Changing a nanobody against an archaeal Holliday junction resolvase

The target was the Holliday junction resolvase from Nanoarchaeota: MANNYKIGYYYERKVKSILEKQGYTTWRTPGSHSPIDIIALSRDGKIKLIQVKRNRKKIKLHNINYMDLYQLYNLVKYYEKSQNIDIEVWIFNENNLDIYNKNDILNIKNAISLQS

The starting nanobody, numbered sequentially along its chain, was: QVQLVESGGGSVQAGGSLRLSCVASGDTLIIQQMGWFRQAPGKEREGVAALRKAVESFYYADSVKGRFTVSLDNAKNTVYLQMNSLKPEDTALYYCAASNVAGKVTIRPSEFDYWGQGTQVTVSA

Predicted structure:
């Protein structure tokens, strides 16, 4: 937990920088029970809710912590029909960034047969 | 800022093969999709093939399915287009393109943020 916090803090600031260059206003969430680390708002009112992950080796969405994935899935289901809210997982590994969106989260949960 | 540089174009007889390369430089971390477009003289630019970096998801135009393969070497920030069984109608200027948007693989030019200068492919009968 503590080690992930320090590593996550660095990459959360990197996510903020990337999105701000794209014209988003961004905030870090307080460290607590939320599955979301970054909130980003575009000028036209779109919202991104972002969980930031880092791993030394390349990992895919289904490899992240199960409880985090479960919390993300529940959040995605709640906003499933929204066209203005996107939920993303940004995974940094080595010199690579993979971004997964709302549909990726839904598809992974369905593929591993989590309760519907 | 992302820069894309294509290479590997040239002249080949029908039935031959070519492999195009596109090296990305600059802020490459943000790239989530890469693809290939082509434009023949007097025609509109059309999508050829594309891939998504995060997941194994690909798109191929119907005219190239089974003949062309797009692939990525992420360590080298390089996307490739292997073109087999080439036909004269494949003659075009081939462009590499990249997008920083996650989601379903697309070949709409408006969804690509970065473009190369192109490499010419000429297929003679």
């Amino acid at each position: 937990m503590a080690n992930n916090y320090k590593i996550g803090y660095y990459y959360e600031r990197k996510v903020k920088s990337i999105l701000e260059k794209q014209g988003y206003t961004t905030w870090r969430t307080p460290g607590s029970h939320s599955p979301i680390d970054i909130i980003a708002l575009s000028r036209d009112g779109k919202i991104k809710l972002i969980q930031v992950k880092r791993n030394r080796k390349k990992i895919k969405l289904h490899n992240i912590n199960y409880m985090d994935l479960y919390q993300l899935y529940n959040l995605v289901k709640y906003y499933e029909k929204s066209q203005n809210i996107d939920i993303e997982v940004w995974i940094f590994n080595e010199n690579n960034l993979d971004i997964y969106n709302k549909n990726d989260i839904l598809n992974i949960k369905n593929a591993i047969s989590l309760q519907s | 800022q992302v820069q894309l540089v294509e290479s590997g174009g040239g002249s080949v007889q029908a039935g031959g093969s070519l492999r195009l390369s596109c090296v990305a430089s600059g802020d490459t971390l943000i790239i989530q999709q890469m693809g290939w477009f082509r434009q023949a003289p007097g025609k509109e630019r059309e999508g050829v093939a594309a891939l998504r970096k995060a997941v194994e998801s690909f798109y191929y135009a119907d005219s190239v399915k089974g003949r062309f393969t797009v692939s990525l070497d992420n360590a080298k920030n390089t996307v490739y287009l292997q073109m087999n069984s080439l036909k004269p109608e494949d003659t075009a200027l081939y462009y590499c393109a990249a997008s920083n948007v996650a989601g379903k693989v697309t070949i709409r030019p408006s969804e690509f943020d970065y473009w190369g200068q192109g490499t010419q492919v000429t297929v003679s009968a």

Every structure and every effect on binding described here came from computation, not from experiment.

The first variant was E56D, in the binder's CDR2, where Glu56 had no steady contact with the target. Under this change, interaction with the target was predicted to be essentially unaffected. Asp56 found no lasting partner either, so shortening the acidic side chain apparently neither added nor removed anything useful. The starting design remained the baseline.

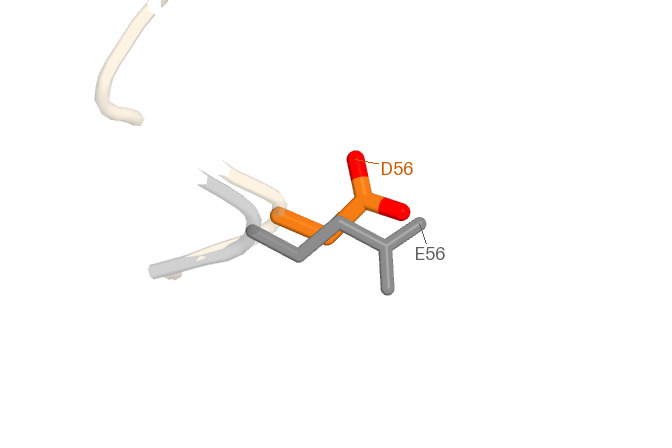
E56D is shown with the old side chain in gray and the new one in orange; target residues, blue in these close-ups, are too distant to be drawn here. The close-ups each come from a single predicted structure, whose polar contacts are dashed; only those that persist from model to model count as bonds in the text.

V55T changed the neighboring CDR2 residue, a valine that rested against the target's Tyr100. In the model, this variant looked like an improvement. Thr55 lay against the same tyrosine. Threonine keeps valine's branched shape while trading a methyl for a hydroxyl, which may suit a partly exposed site, although the contacts did not explain the gain. V55T became part of the baseline.

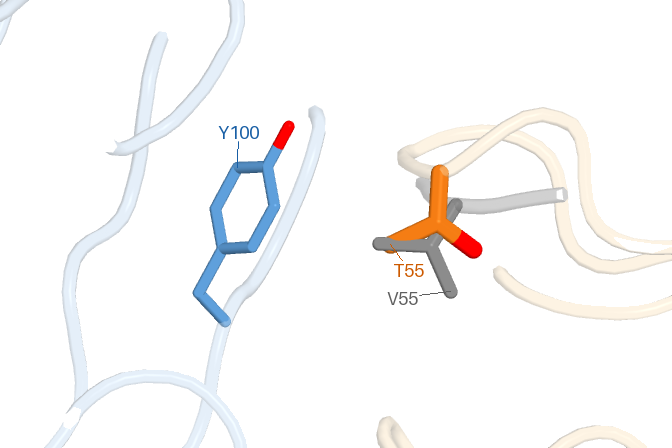
V55T is shown beside the target's Tyr100.

I31V + Q32W + K53D + A54S altered CDR1 and CDR2 together. Ile31 only grazed the target's Leu97, while Gln32 hydrogen-bonded to the backbone of Leu97 and Ile99 and lay against Ile99. Lys53 hydrogen-bonded to the target's Asn96, to the Leu97 backbone and, through its own backbone, to Lys58. Ala54 sat against the target's Asp98 and Tyr100, with a backbone hydrogen bond to the latter. The variant was predicted to bind far worse, and it could not be placed reliably on the target. Disturbing so much hydrogen bonding along one target strand was a plausible cause, but no single change could be blamed.

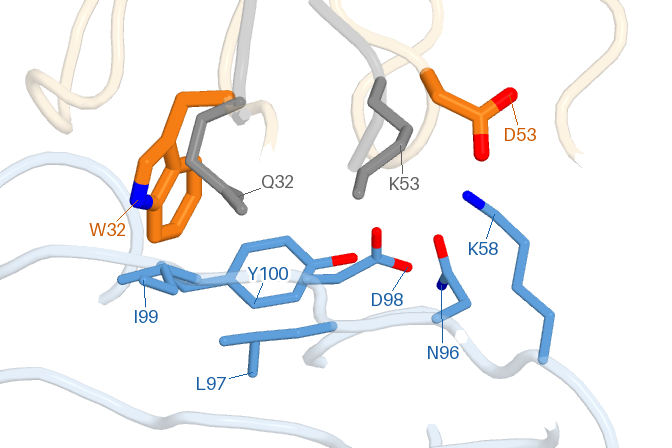
Q32W and K53D are overlaid on the baseline pose, near the target's Lys58 and Asn96 through Tyr100.

R52G removed a CDR2 side chain that formed a salt bridge with the target's Asp104, at a position that also hydrogen-bonded to the Ile99 backbone. Per the model, it probably lowered affinity. Gly52 made no persistent contact, as expected of a residue with nothing to reach across the gap, and the baseline kept its arginine.

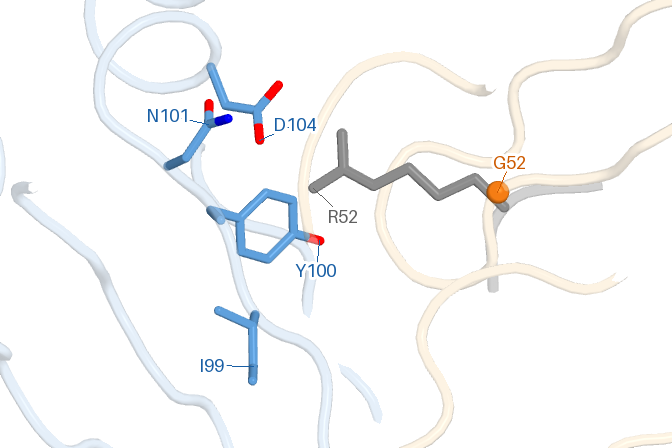
R52G is shown with the target's Ile99, Tyr100, Asn101 and Asp104.

R52N put a neutral amide in place of the same arginine, the partner of the target's Ile99 and Asp104. Interaction was predicted to be disfavored. Asn52 held on to neither residue. Polarity alone was evidently insufficient, probably because asparagine lacks both arginine's length and its charge.

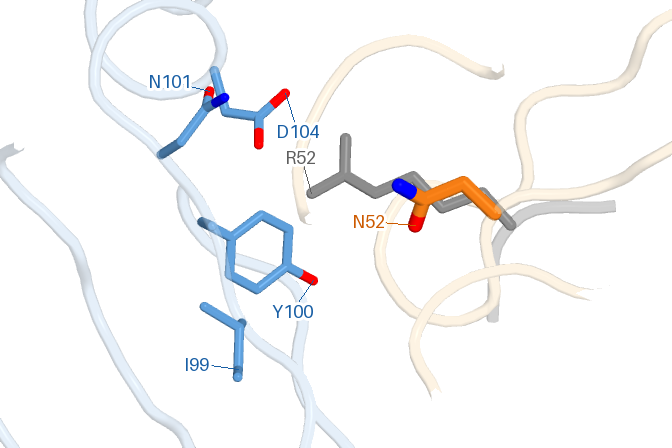
R52N is shown with the target's Ile99, Tyr100, Asn101 and Asp104.

Q32F + R52W + N100L + A102V introduced hydrophobic side chains across the binding loops. Gln32 and Arg52 both hydrogen-bonded to the target strand, and Arg52 also paired with its Asp104. In CDR3, Asn100 brushed the target's Gln22 and Ala102 leaned on Ile99. The modelled variant looked like a large step backward, with no trustworthy binding arrangement. Aromatic rings probably could not stand in for the polar groups at 32 and 52, though the effects of the four changes could not be separated.

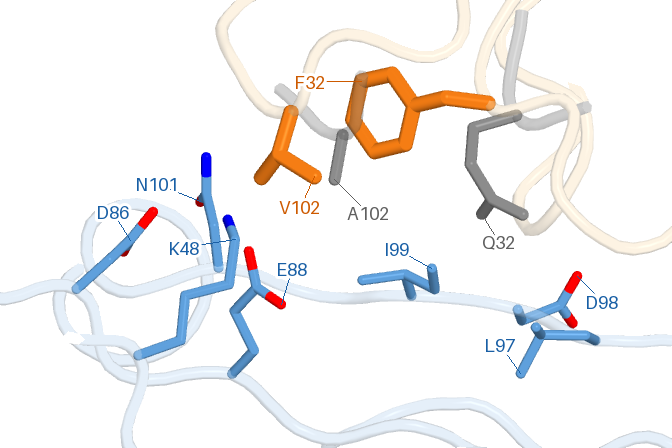
Q32F and A102V are overlaid on the baseline pose, with target residues including Leu97, Asp98, Ile99 and Asn101.

A54F enlarged the CDR2 alanine that nestled against the target's Asp98 and Tyr100 and bonded to Tyr100 through its backbone. The variant was predicted to bind far worse. No dependable pose emerged, suggesting that a phenyl ring could not fit where the two chains approached so closely.

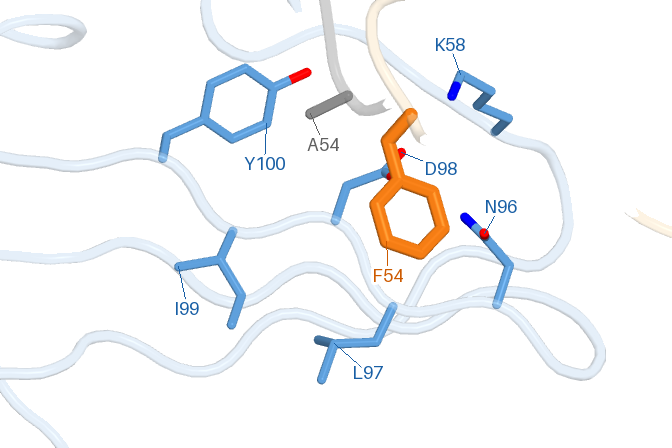
A54F is overlaid on the baseline pose, near the target's Lys58 and Asn96 through Tyr100.

G103F added a ring to a CDR3 glycine that only skimmed the target's Asn101. According to the model, it probably reduced affinity. Phe103 still made only glancing contact with Asn101, so the added bulk bought no packing. The contacts did not account for the decline, though the loop may have needed glycine's flexibility.

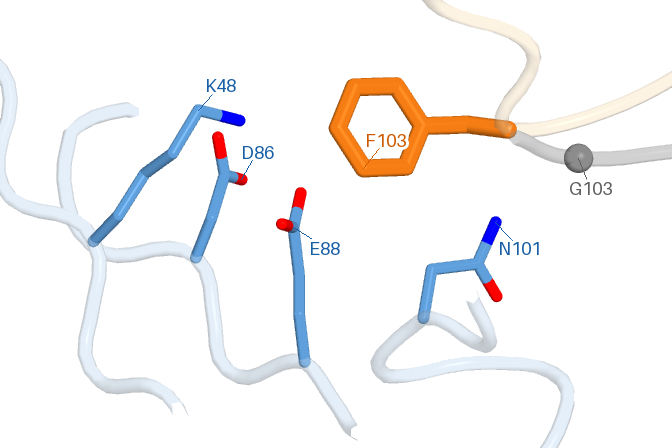
G103F is shown with the target's Lys48, Asp86, Glu88 and Asn101.

M34Y + E56D + K104D + D113A changed residues with little hold on the target. Glu56 lightly touched the target's Lys58 in this baseline, while Met34 in CDR1 and Lys104 and Asp113 in CDR3 had no steady contacts. Under this variant, interaction was predicted to be favored. Asp56 formed a salt bridge with the target's Lys60, while Tyr34 and Ala113 remained without steady partners. The binder's new Asp104 lay near the target's Asp104, a potentially repulsive pairing. The salt bridge may have helped, but E56D alone had made no difference in the starting design, so the gain could only be assigned to the set. All four changes joined V55T in the baseline.

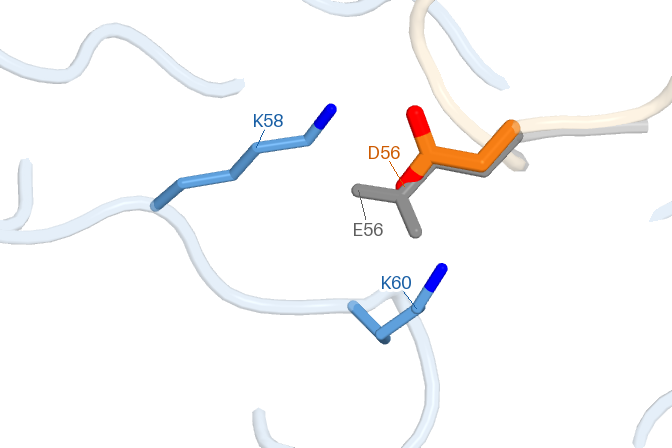
E56D is shown with the target's Lys58 and Lys60.

A54L placed a branched aliphatic side chain at the alanine beside the target's Asp98 and Tyr100. This looked like a large step backward in the prediction. Leu54 still touched both residues, but its backbone hydrogen bond to Tyr100 was gone. So were the binder's Gln32 contact with Asp98, its Lys53 bond to Asn96 and its Asp56 salt bridge with Lys60. As with phenylalanine, excess bulk was the likely problem, here seeming to push neighboring residues out of position.

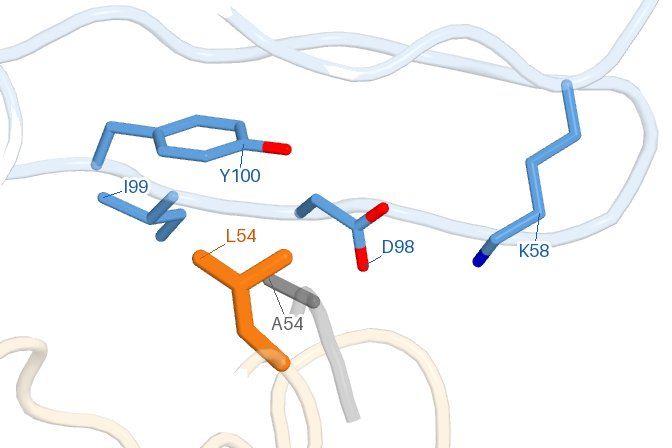
A54L is shown with the target's Lys58, Asp98, Ile99 and Tyr100.

Q32H + T55Y + D56Y + N100Y brought in rings at four binder positions. Gln32 bonded to the target's Leu97 and Ile99 backbone and lay against Asp98 and Ile99. Thr55 now only brushed Lys60 and Tyr100, Asp56 paired with Lys60, and Asn100 grazed Gln22. The variant was expected to bind far worse, despite many new contacts. Tyr55 spread across the target's Lys60, Leu61, His62, Tyr100 and Asp104 and hydrogen-bonded to His62. The binder's Tyr100 settled against Gln22, and its Asp104 bonded to Asn101 and Asn103. However, His32 kept only the Ile99 packing, Tyr56 had no steady partner, and Ala54 lost its Asp98 contact and its backbone bond to the target's Tyr100. Extra surface at the edges apparently could not repay losses at the center.

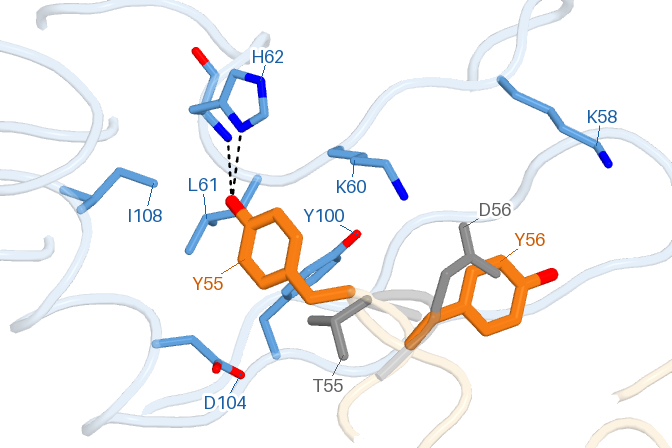
T55Y and D56Y are shown with target residues including Lys60, Leu61, His62, Tyr100 and Asp104.

R52P replaced the arginine that linked the binder to the target's Ile99 backbone and Asp104. Per the model, it probably cut affinity sharply, and the complex could not be modelled with confidence. Besides giving up the charge and reach of arginine, proline may have distorted the backbone leading into Lys53 and Ala54.

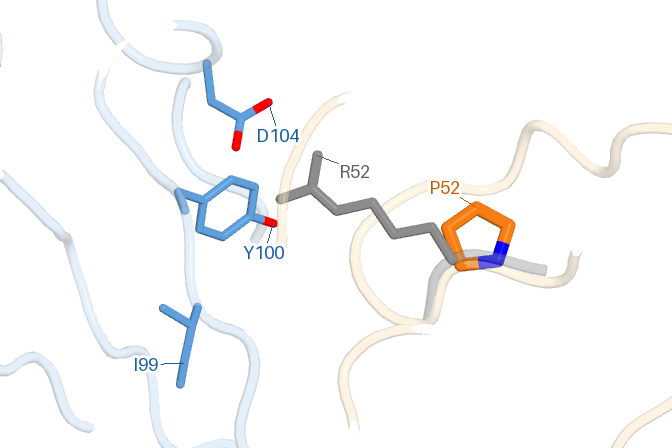
R52P is shown with the target's Ile99, Tyr100 and Asp104.

R52K kept a positive charge at that same link to the target's Ile99 and Asp104. Interaction was predicted to be disfavored. Lys52 preserved the salt bridge but not the bond to the Ile99 backbone, and Gln32 lost its contact with Asp98. New hydrogen bonds from the binder's Ala102 backbone to Asn101, and from its Asp104 to Asn101 and Asn103, did not compensate. Arginine's broad guanidinium group probably served both partners at once in a way lysine's amine could not.

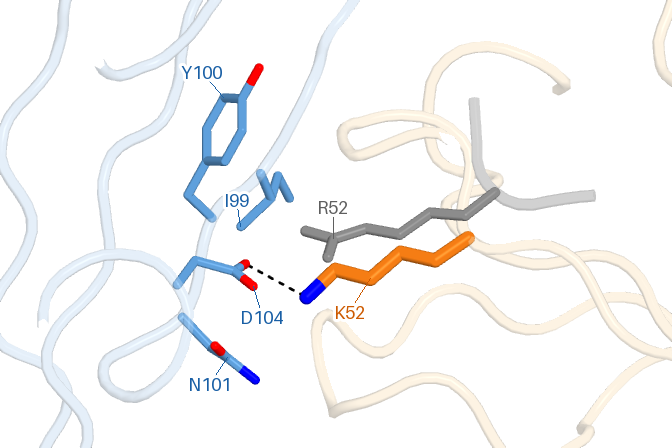
R52K is shown with the target's Ile99, Tyr100, Asn101 and Asp104.

Q32Y + D56E + N100Y + A102G changed the glutamine bonded to the target strand, the aspartate paired with Lys60, the asparagine near Gln22 and the alanine against Ile99. The computed result looked like a major step backward. Tyr32 bonded to the target's Asn101 instead of the strand, Glu56 and Gly102 had no lasting contacts, and Lys53 lost its bond to Asn96. The binder's Tyr100 did rest on Gln22, and its Asp104 gained a bond to Asn103 while escaping the nearby like charge. Again, a weakened hold on the strand seemed to outweigh peripheral gains, though no one change was isolated.

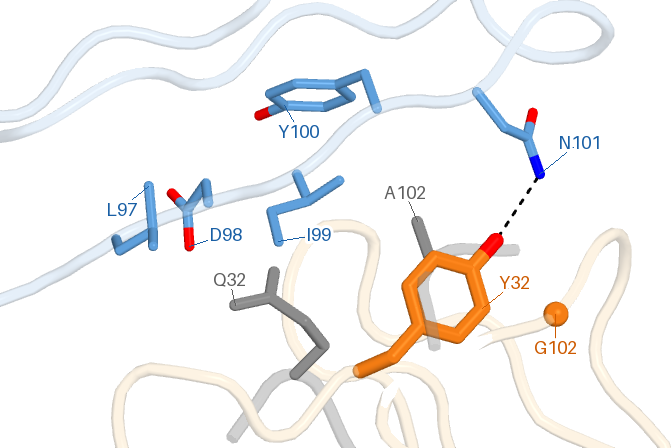
Q32Y and A102G are shown with the target's Leu97 through Asn101.

Q32R changed only the glutamine that bonded to the target's Leu97 and Ile99 backbone and touched Asp98 and Ile99. The variant was predicted to bind far worse. Arg32 still touched Ile99 and gained a salt bridge with the target's Glu88, but it came near the positively charged Lys48 and gave up the backbone bonds. The binder's Ala102 also lost contact with Ile99, although the like-charge pairing at Asp104 disappeared. Glutamine's amide, which can both donate and accept hydrogen bonds, likely matched the strand's edge in a way that none of the tested replacements did.

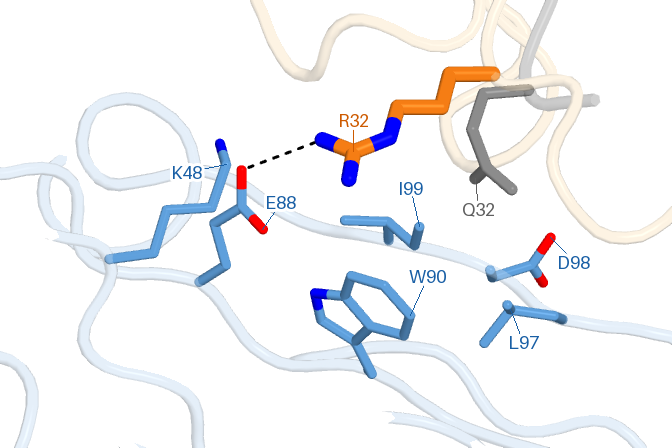
Q32R is shown with target residues including Lys48, Glu88, Leu97, Asp98 and Ile99.

The best design overall carried M34Y + V55T + E56D + K104D + D113A. It was predicted to bind far better than the starting nanobody, with a confidently modelled interface, and its sequence was: QVQLVESGGGSVQAGGSLRLSCVASGDTLIIQQYGWFRQAPGKEREGVAALRKATDSFYYADSVKGRFTVSLDNAKNTVYLQMNSLKPEDTALYYCAASNVAGDVTIRPSEFAYWGQGTQVTVSA

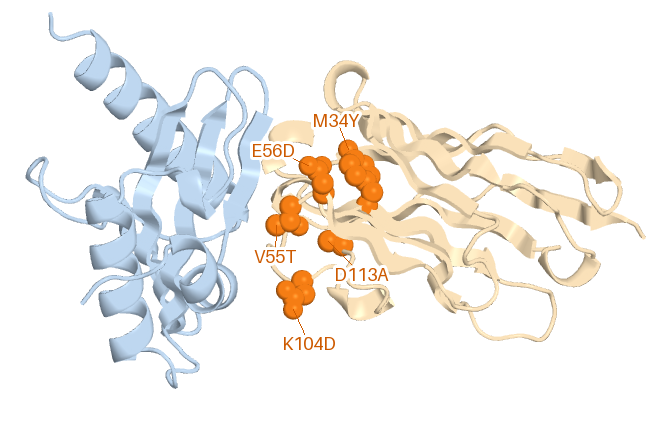
The final complex is shown with the target in pale blue, the binder in pale orange and the side chains that differ from the start as orange spheres.

The predictions favored a binder that gripped the target strand from Asn96 to Tyr100 through closely fitted hydrogen bonds. They favored glutamine at binder position 32 for the Leu97 and Ile99 backbone, arginine at 52 for both Ile99 and the target's Asp104, and a side chain as small as alanine at 54. The binder's Lys53 and framework Asn74 bonded to Asn96, while Leu29, Ile30 and Ala102 supplied packing against Lys14 and Leu97, Ile18, and Ile99, respectively, though none of these was tested alone. Beside this core, the predictions favored threonine over valine at 55 and, as part of a combined change, aspartate at 56 facing Lys60. They disfavored bulk at 54, phenylalanine at 103, every tested substitute for Arg52, and new contacts or salt bridges that came at the expense of the hydrogen bonds to the strand.